# Fitting a nanobody to a DUF2716 protein

The binder covers a patch of the DUF2716 domain-containing protein from Metabacillus indicus where a helical stretch with exposed hydrophobic side chains meets loops rich in aspartate and glutamate.

Target sequence: MSNWIELSSKEDKELYKKIYKKLKFKPSTVEFPSFVVPSPFISYDISHCLVDMSQFESLNSDLKNKTLHNLKEVTKKDEFIYGFDWNHASYWVNPHLDFPKTECNEWLVPVFPDGDYYFFLQENLDWGILGHPWEKSITIFGPDLLQAFKNVSPSLFWKVLRKG

Starting nanobody (VHH): QVQLVESGGGLVQPGGSLRLSCAASGFTVFEYSTAWFRQAPGKEREGVSWLRGFSGTTTYVDSVKDRFTISRHNANNTVYLQMNMLKPEDTAIYYCAARFGRHTSSNPDKYAYWGQGTQVTVSS

Predicted structure:
């Protein structure tokens, strides 16, 4: 079964409508947080990862591995979620299926928000992960996903920016 | 305003070497992840080598690992691809590509800037 299936044009438009309506998404380089998520949520400041260039690879790898682990914990074996890349191709992703091996060792949509907005979202937006590239933050919302990240926390998640 | 210009391609015998250059203007290569892609006749464009913005960490496809070296020279705003032990199957048009930030991608559509390409031909 294929994984990381590119959204059709219709599906992409529907996802954009959900994100702009349900999350009140207003992209900004200066006015944060640019979206509104349901409680409970935690936003982590990840700017410290960008100061020491030598640590990025290990922190990014830790983030990817633990995020995948936690996404598996909150999804069914046959469940597809959104991998959203603002202004680029977005995908249906099943955490339980093999990820396509890429020669550059990167997911098609990364978790670490450098350069663009990257979101991983349950189909109905009941929970998700939101990367903000200008605030340099990652927001986790939804009670089950929050609990999973508390149980298995990326090492870069030590500075809380906001919670609700 | 942004431009990438490749050079250094040519005809070479199997086992030979070439160095490709990708000169950038309009942005600072240090802050961009860069990649070399290649496209042989009748084939899809494929990634060859990647260099992560800022840290400069490199990645290679298995078929070129230990033969090709990507490097970044910030002083002249240029990225290079040193190609050693060239094989006929390395024959392709080579393109450099760039995207802002630290993430690389095997998907060409994720790159904002592209050069026009330089031909490499490996033939006896």
């Amino acid at each position: 079964m294929s994984n990381w299936i590119e959204l059709s044009s219709k599906e992409d438009k529907e996802l954009y409508k959900k994100i702009y309506k349900k999350l009140k998404f207003k992209p900004s380089t200066v006015e944060f947080p640019s979206f509104v998520v349901p409680s409970p949520f935690i936003s982590y400041d990840i700017s410290h990862c960008l100061v020491d260039m030598s640590q990025f690879e290990s922190l990014n790898s830790d983030l990817k591995n633990k995020t995948l682990h936690n996404l598996k914990e909150v999804t069914k074996k046959d469940e597809f979620i959104y991998g959203f890349d603002w202004n680029h191709a977005s995908y249906w992703v099943n955490p339980h299926l093999d990820f396509p091996k890429t020669e550059c060792n990167e997911w098609l949509v990364p978790v670490f928000p450098d350069g663009d907005y990257y979101f991983f979202l349950q189909e109905n937006l009941d929970w998700g992960i939101l990367g903000h590239p200008w605030e340099k933050s990652i927001t986790i919302f939804g009670p089950d996903l929050l609990q999973a990240f508390k149980n298995v926390s990326p090492s870069l998640f030590w500075k809380v920016l906001r919670k609700g | 305003q942004v431009q990438l210009v490749e050079s250094g391609g040519g005809l070479v015998q199997p086992g030979g070497s070439l160095r490709l250059s990708c000169a950038a203007s309009g942005f600072t290569v240090f802050e961009y992840s860069t990649a070399w892609f290649r496209q042989a006749p009748g084939k899809e464009r494929e990634g060859v080598s990647w260099l992560r913005g800022f840290s400069g960490t490199t990645t290679y496809v298995d078929s070129v690992k230990d033969r090709f070296t990507i490097s970044r020279h910030n002083a002249n705003n240029t990225v290079y691809l040193q190609m050693n032990m060239l094989k006929p199957e390395d024959t392709a048009i080579y393109y450099c590509a760039a995207r802002f930030g630290r993430h690389t991608s095997s998907n060409p559509d994720k790159y904002a800037y592209w050069g026009q390409g330089t031909q490499v031909t490996v033939s006896s």

All structures and binding outcomes here come from computed models of the complex, not from measurements. Numbering is sequential along each chain and follows no antibody scheme.

## F30M and R52Y

Introducing F30M and R52Y into the binder greatly lowers its predicted affinity. In the starting design, F30 in CDR1 rests on target M53, while R52 in CDR2 lies against target F56 and forms salt bridges with E57 and E106. Tyrosine replaces that flexible cation with a rigid ring, but the variant has no reliable placement to show which substitution matters.

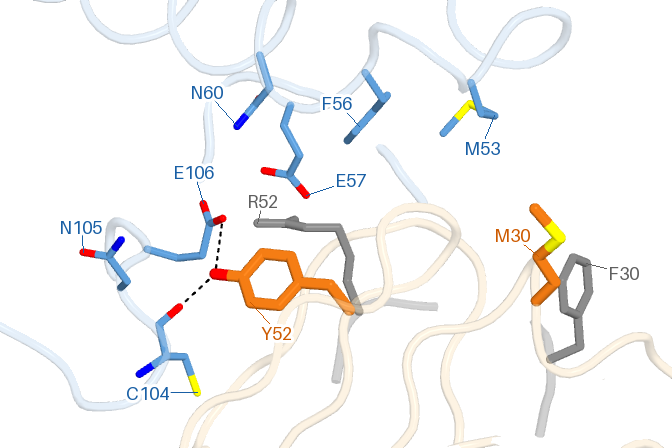
R52Y and F30M near target M53, F56, E57 and E106, with old side chains gray, new ones orange and target residues blue. Here and below, any dashes link polar atoms that lie close in one sampled model; the text follows the consensus of the predictions, so the two can differ.

## R99D and R102G

The CDR3 pair R99D and R102G severely impairs modelled binding. R99 originally hydrogen-bonds to target Y118, and R102 covers target L50 and F56 while pairing with D114. No dependable complex emerges. Adding negative charge against an acidic surface and stripping a side chain from a hydrophobic patch are both plausible causes.

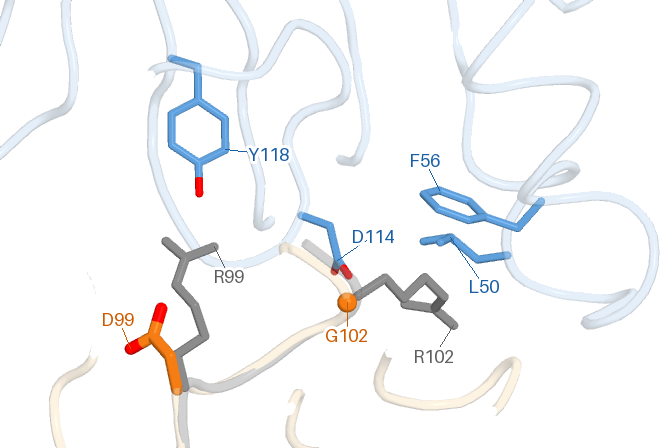
R102G and R99D laid onto the earlier design's pose, beside target L50, F56, D114 and Y118.

## R99A, T104F, S106E and N107D

Relative to the starting design, the variant with R99A, T104F, S106E and N107D is predicted to bind worse. Alanine cannot keep R99's hydrogen bond to target Y118, while the other three CDR3 positions previously only graze the target. The new carboxylates may be repelled, though the variant's position is uncertain.

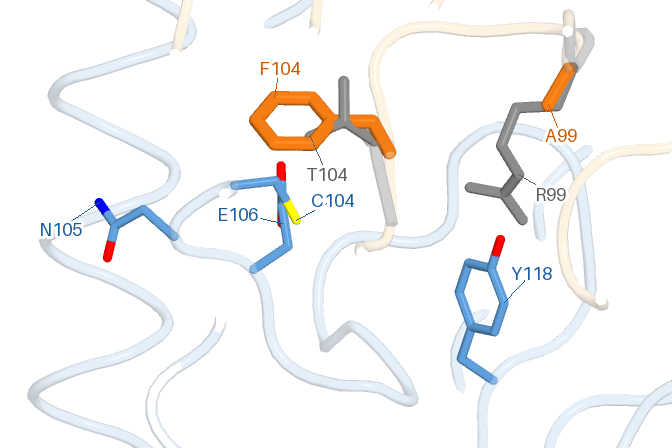
R99A and T104F laid onto the earlier design's pose, near target C104, E106 and Y118.

## R102Y and T104L

The binder bearing R102Y and T104L is predicted to engage the target more tightly than the starting design does. Y102 gives up arginine's salt bridge to target D114 and its contact with L50. It keeps the F56 contact and the backbone hydrogen bond to D114, and adds packing and a hydrogen bond with E57. L104 settles against target C104, which threonine only brushed.

Elsewhere, binder H103 gains a backbone hydrogen bond to target D114, and binder K110 a salt bridge to D116, while binder F30 leaves M53 and R52 loses its bridge to E57. Better nonpolar fit may outweigh these losses. Both substitutions are carried forward.

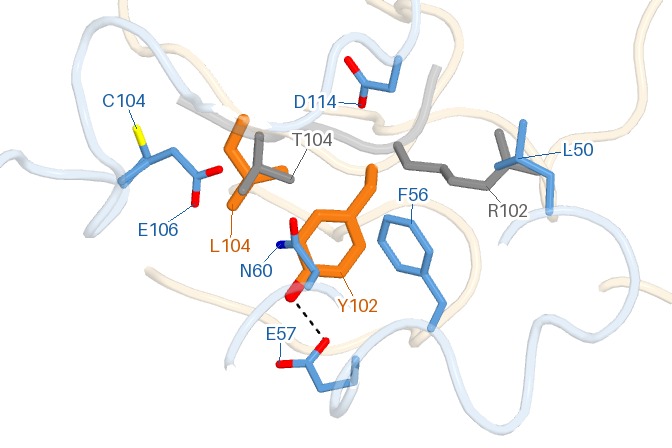
R102Y and T104L among target L50, F56, E57, C104 and D114.

## L104Y and K110Q

L104Y with K110Q is expected to make the binder far less potent at binding than the best design so far. Glutamine lacks the charge behind K110's salt bridges to target D85 and D116, and tyrosine may be too bulky where leucine meets target C104. With no trustworthy docking, either could be responsible.

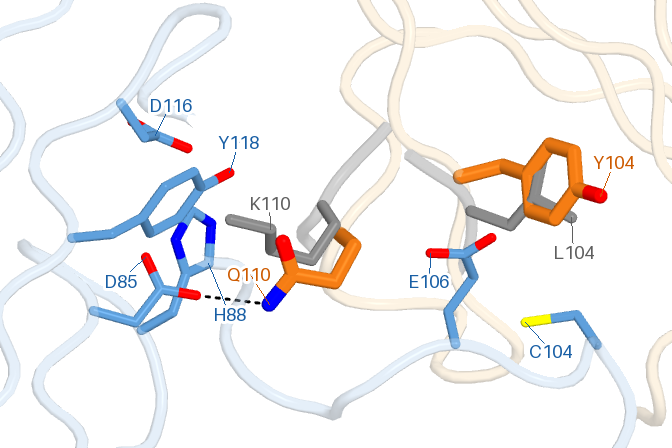
K110Q and L104Y with target D85, H88, C104 and D116.

## Y102R, L104E, D109E and A112D

Introducing Y102R, L104E, D109E and A112D sharply lowers predicted affinity. Position 102 reverts to arginine, and a carboxylate replaces the leucine against target C104. Binder D109 and A112 had little or no contact to lose. The complex is poorly defined, but extra acids in CDR3 plausibly suit this acidic site badly.

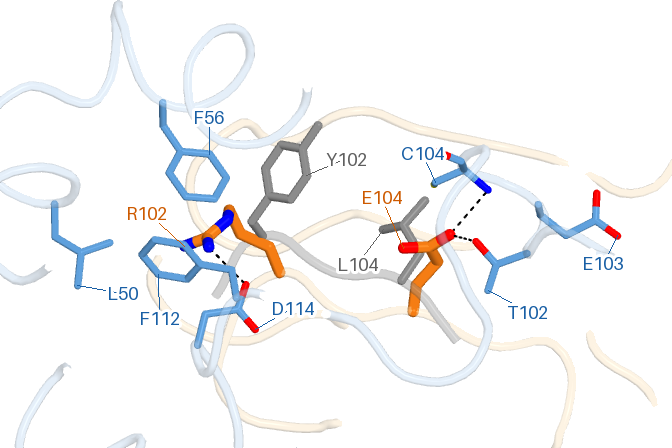
Y102R and L104E near target L50, F56, C104 and D114.

## R52K, T59G, S106G and K110Y

The combination of R52K, T59G, S106G and K110Y impairs computed binding. K52 bridges to target E57 as well as E106, and position 106 of the binder stays peripheral. However, G59 loses threonine's contact with target C104, and Y110 trades salt bridges to target D85 and D116 for a hydrogen bond and packing with D85. Binder H103 also loses its hydrogen bond to E106. These losses appear to exceed the gains.

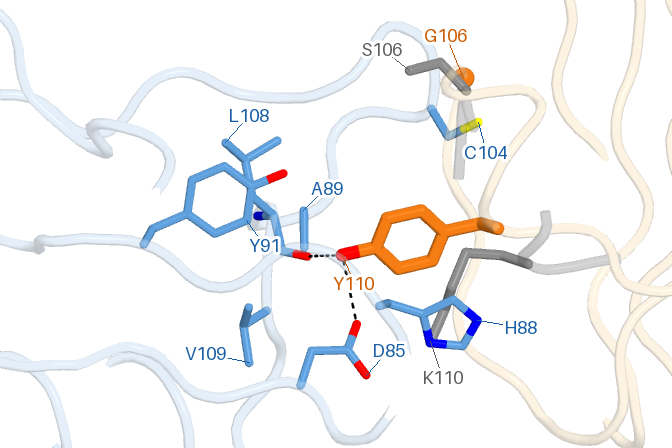
K110Y and S106G beside target D85, H88 and C104.

## F54L and H103Y

Relative to the best design so far, F54L with H103Y is predicted to bind about the same. L54 in CDR2 touches target M53 as phenylalanine did. Y103 still lies against target E106 and P110, but swaps hydrogen bonds to E106 and the F112 backbone for ones to the W107 and L108 backbone. Binder R52 and S55 gain polar contacts with target E57, while R99 loses Y118. The exchanges seem to cancel, and the variant is set aside.

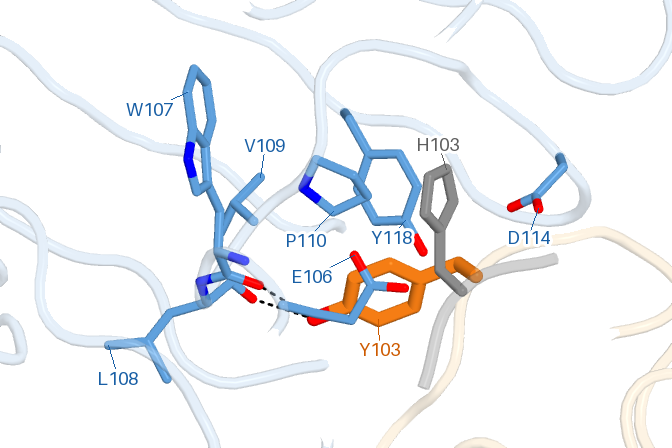
H103Y among target E106, W107, L108, P110 and D114.

## G101S and S106Y

The binder bearing G101S and S106Y engages the modelled target far less tightly than the best design so far. Binder G101 only skims target D114, and S106 skims E103 and C104, so lost contacts do not explain the result. No convincing bound arrangement appears; perhaps CDR3 needs glycine's flexibility, or tyrosine lacks room.

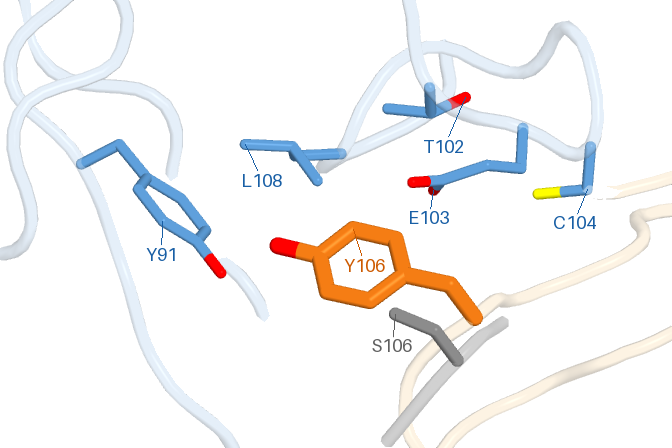
S106Y near target Y91, T102, E103 and C104.

## F54M and H103R

F54M with H103R is predicted to render binding much weaker. Binder F54 contacts target M53, while H103 fits against target E106, P110 and D114 and hydrogen-bonds to the F112 backbone. The variant cannot be placed reliably. Since tyrosine was tolerated at 103, this niche may prefer a ring to a long cation, although F54M could contribute.

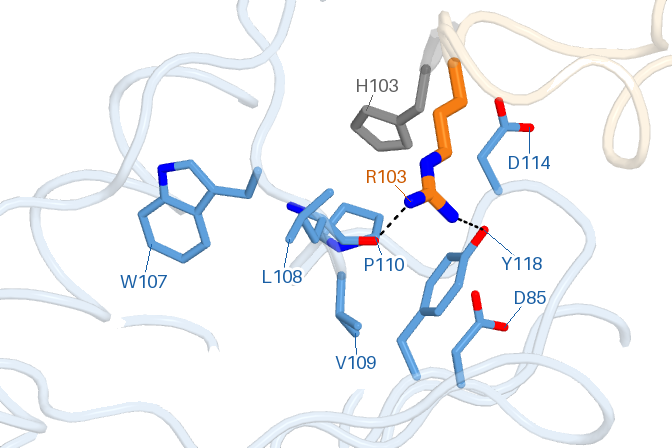
H103R with target D85, P110, D114 and Y118.

## W50Y and T59R

Introducing W50Y and T59R into CDR2 raises predicted affinity. Y50 preserves tryptophan's packing against target E103 and C104 and adds a hydrogen bond to E103. R59 keeps the C104 contact and hydrogen-bonds to the E103 backbone, while binder F100 gains contact with target G115. Adding donors beside an acidic loop without sacrificing packing is a likely benefit. Both substitutions are carried forward.

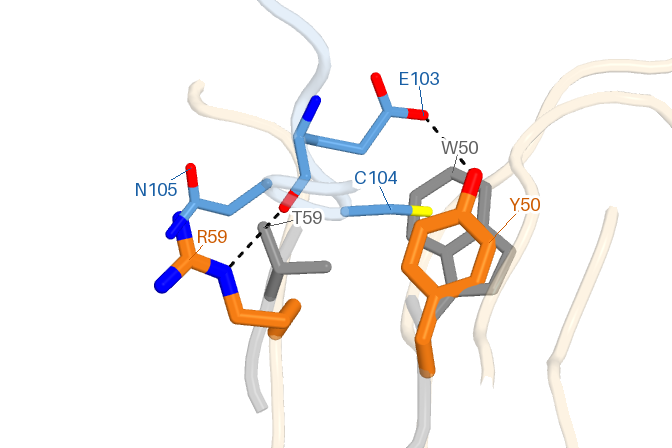
T59R and W50Y against target E103, C104 and N105.

## Y50M, S55Y, R99K and H103M

Together, Y50M, S55Y, R99K and H103M badly impair predicted binding. In the best design so far, R99 bridges target D114 and D116 and bonds to Y118, a network lysine may not span. The methionines cannot reproduce the side-chain hydrogen bonds of Y50 and H103, and tyrosine adds bulk where S55 bonds to target E57. The model settles on no clear complex.

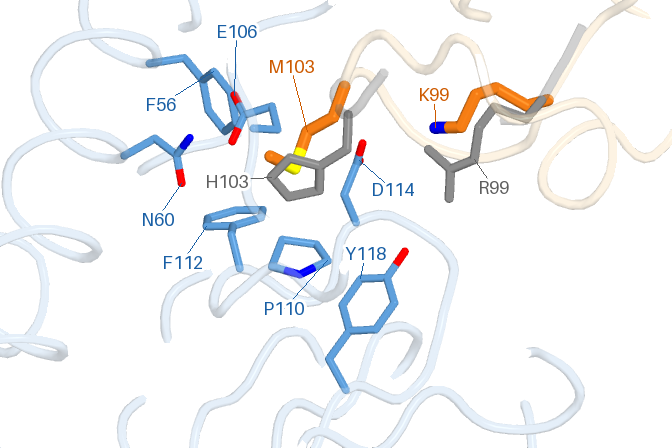
H103M and R99K near target E106, P110, F112, D114 and Y118.

## R52Y, G101H, Y102N and L104A

Relative to the best design so far, R52Y, G101H, Y102N and L104A give far worse computed binding. The side chains covering target F56 and E57 (binder 102) and C104 (binder 104) shrink, glycine gains a ring near target D114, and position 52 loses the charge that pairs with E106. Lost packing and crowding are both possible, as the new geometry is unresolved.

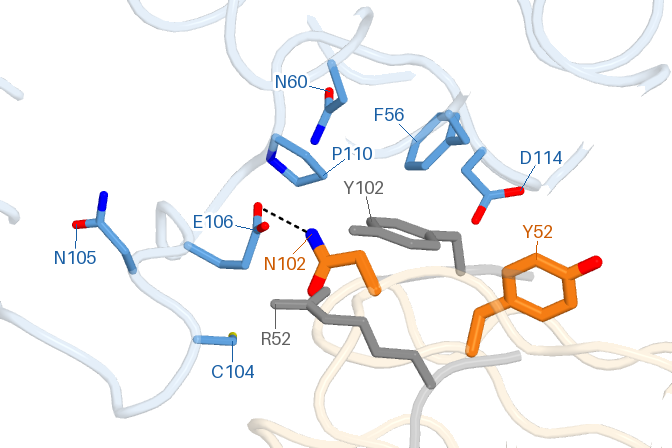
Y102N and R52Y beside target F56, C104, E106 and D114.

## Y50I, S55W, Y102E and L104F

The binder bearing Y50I, S55W, Y102E and L104F is expected to hold the target far less tightly than the best design so far. Tyrosines that hydrogen-bond to target E103 and E57 disappear, and glutamate arrives near E57 and D114, where repulsion is likely. Larger rings at binder 55 and 104 may also crowd the interface, though no credible placement confirms this.

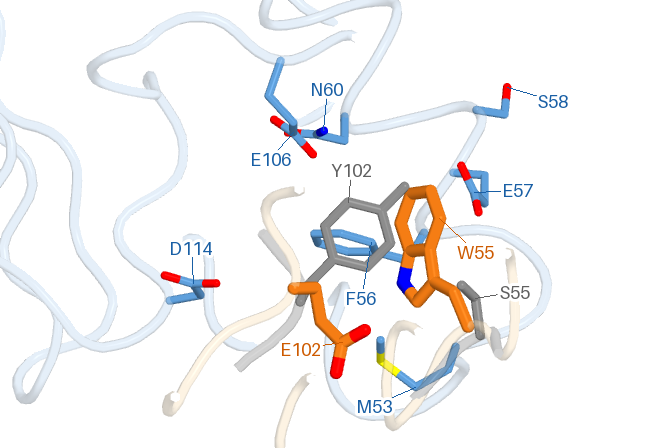
S55W and Y102E laid onto the earlier design's pose, near target M53, F56, E57 and D114.

## R52A, F54L, T57V and S106N

R52A, F54L, T57V and S106N are predicted to make the binder more potent at binding than the best design so far. A52 gives up arginine's bonds to target C104 and E106, so these appear dispensable here. L54 stays on target M53, V57 replaces a hydrogen bond to target E57 with packing, and N106 reaches target T102.

Binder R59 now forms a salt bridge with E57, Y102 leaves E57 and gains target L50, and F100 exchanges target D114 for W134. The gain may come from this rearrangement, with no single substitution isolated. All four are carried forward.

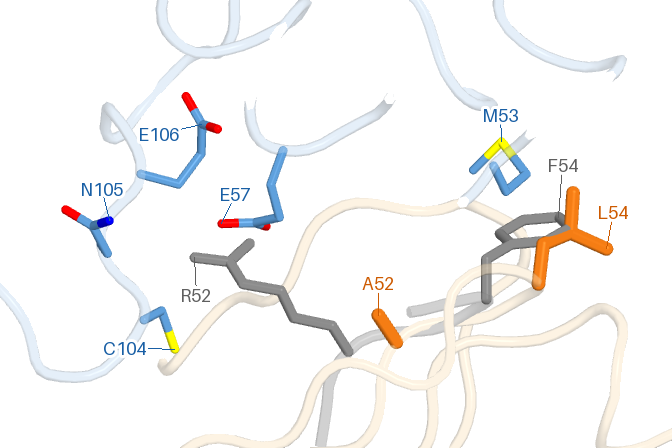
R52A and F54L with target M53, E57, C104 and E106.

## Y50R, G53E, R59K and F100H

Introducing Y50R, G53E, R59K and F100H greatly lowers modelled affinity. The substitutions remove the ring on target E103 and C104, add an acid near M53, shorten the cation reaching E57, and put a more polar ring against G115 and W134. Any could hurt, and the variant's docking is too uncertain to separate them.

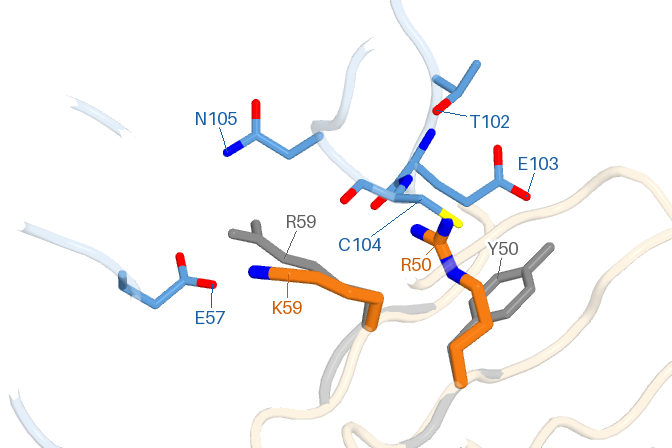
R59K and Y50R laid onto the earlier design's pose, beside target E57, E103, C104 and N105.

## The resulting design

The best design overall carries W50Y, R52A, F54L, T57V, T59R, R102Y, T104L and S106N. It is predicted to bind far better than the start, with a confidently modelled interface.

Final sequence: QVQLVESGGGLVQPGGSLRLSCAASGFTVFEYSTAWFRQAPGKEREGVSYLAGLSGVTRYVDSVKDRFTISRHNANNTVYLQMNMLKPEDTAIYYCAARFGYHLSNNPDKYAYWGQGTQVTVSS

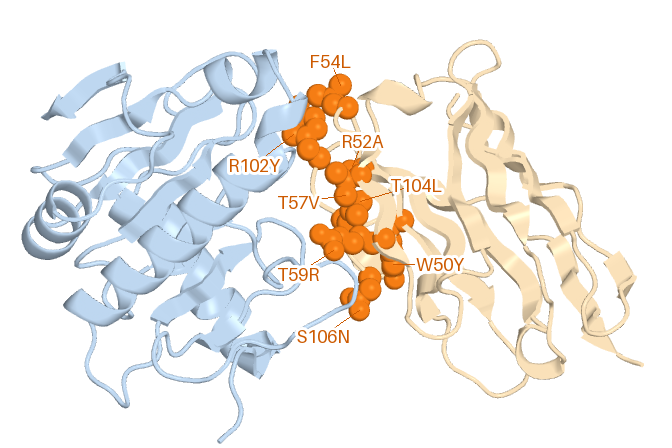
The whole final complex, with the target pale blue, the binder pale orange and side chains that differ from the start as orange spheres.

## What this target wants from a binder

The predictions favor positive charges placed at specific target acids: binder R99 at D114 and D116, K110 at D85 and D116, and R59 at E57. They also favor rings, with binder Y50 on target E103 and C104, F100 on G115 and W134, Y102 on L50, M53 and F56, and a hydrogen-bonding histidine, or possibly tyrosine, at 103. Medium aliphatic side chains at binder 54, 57 and 104 cover target M53, E57 and C104, and position 52 can be small.

Because substitutions come in groups, the cautions are inferences. The predictions disfavor new acids in CDR2 or CDR3, loss of the charge at binder 110, replacement of R99 or G101, flexible chains at 103, and bulky aromatics at 52, 55, 104 or 106.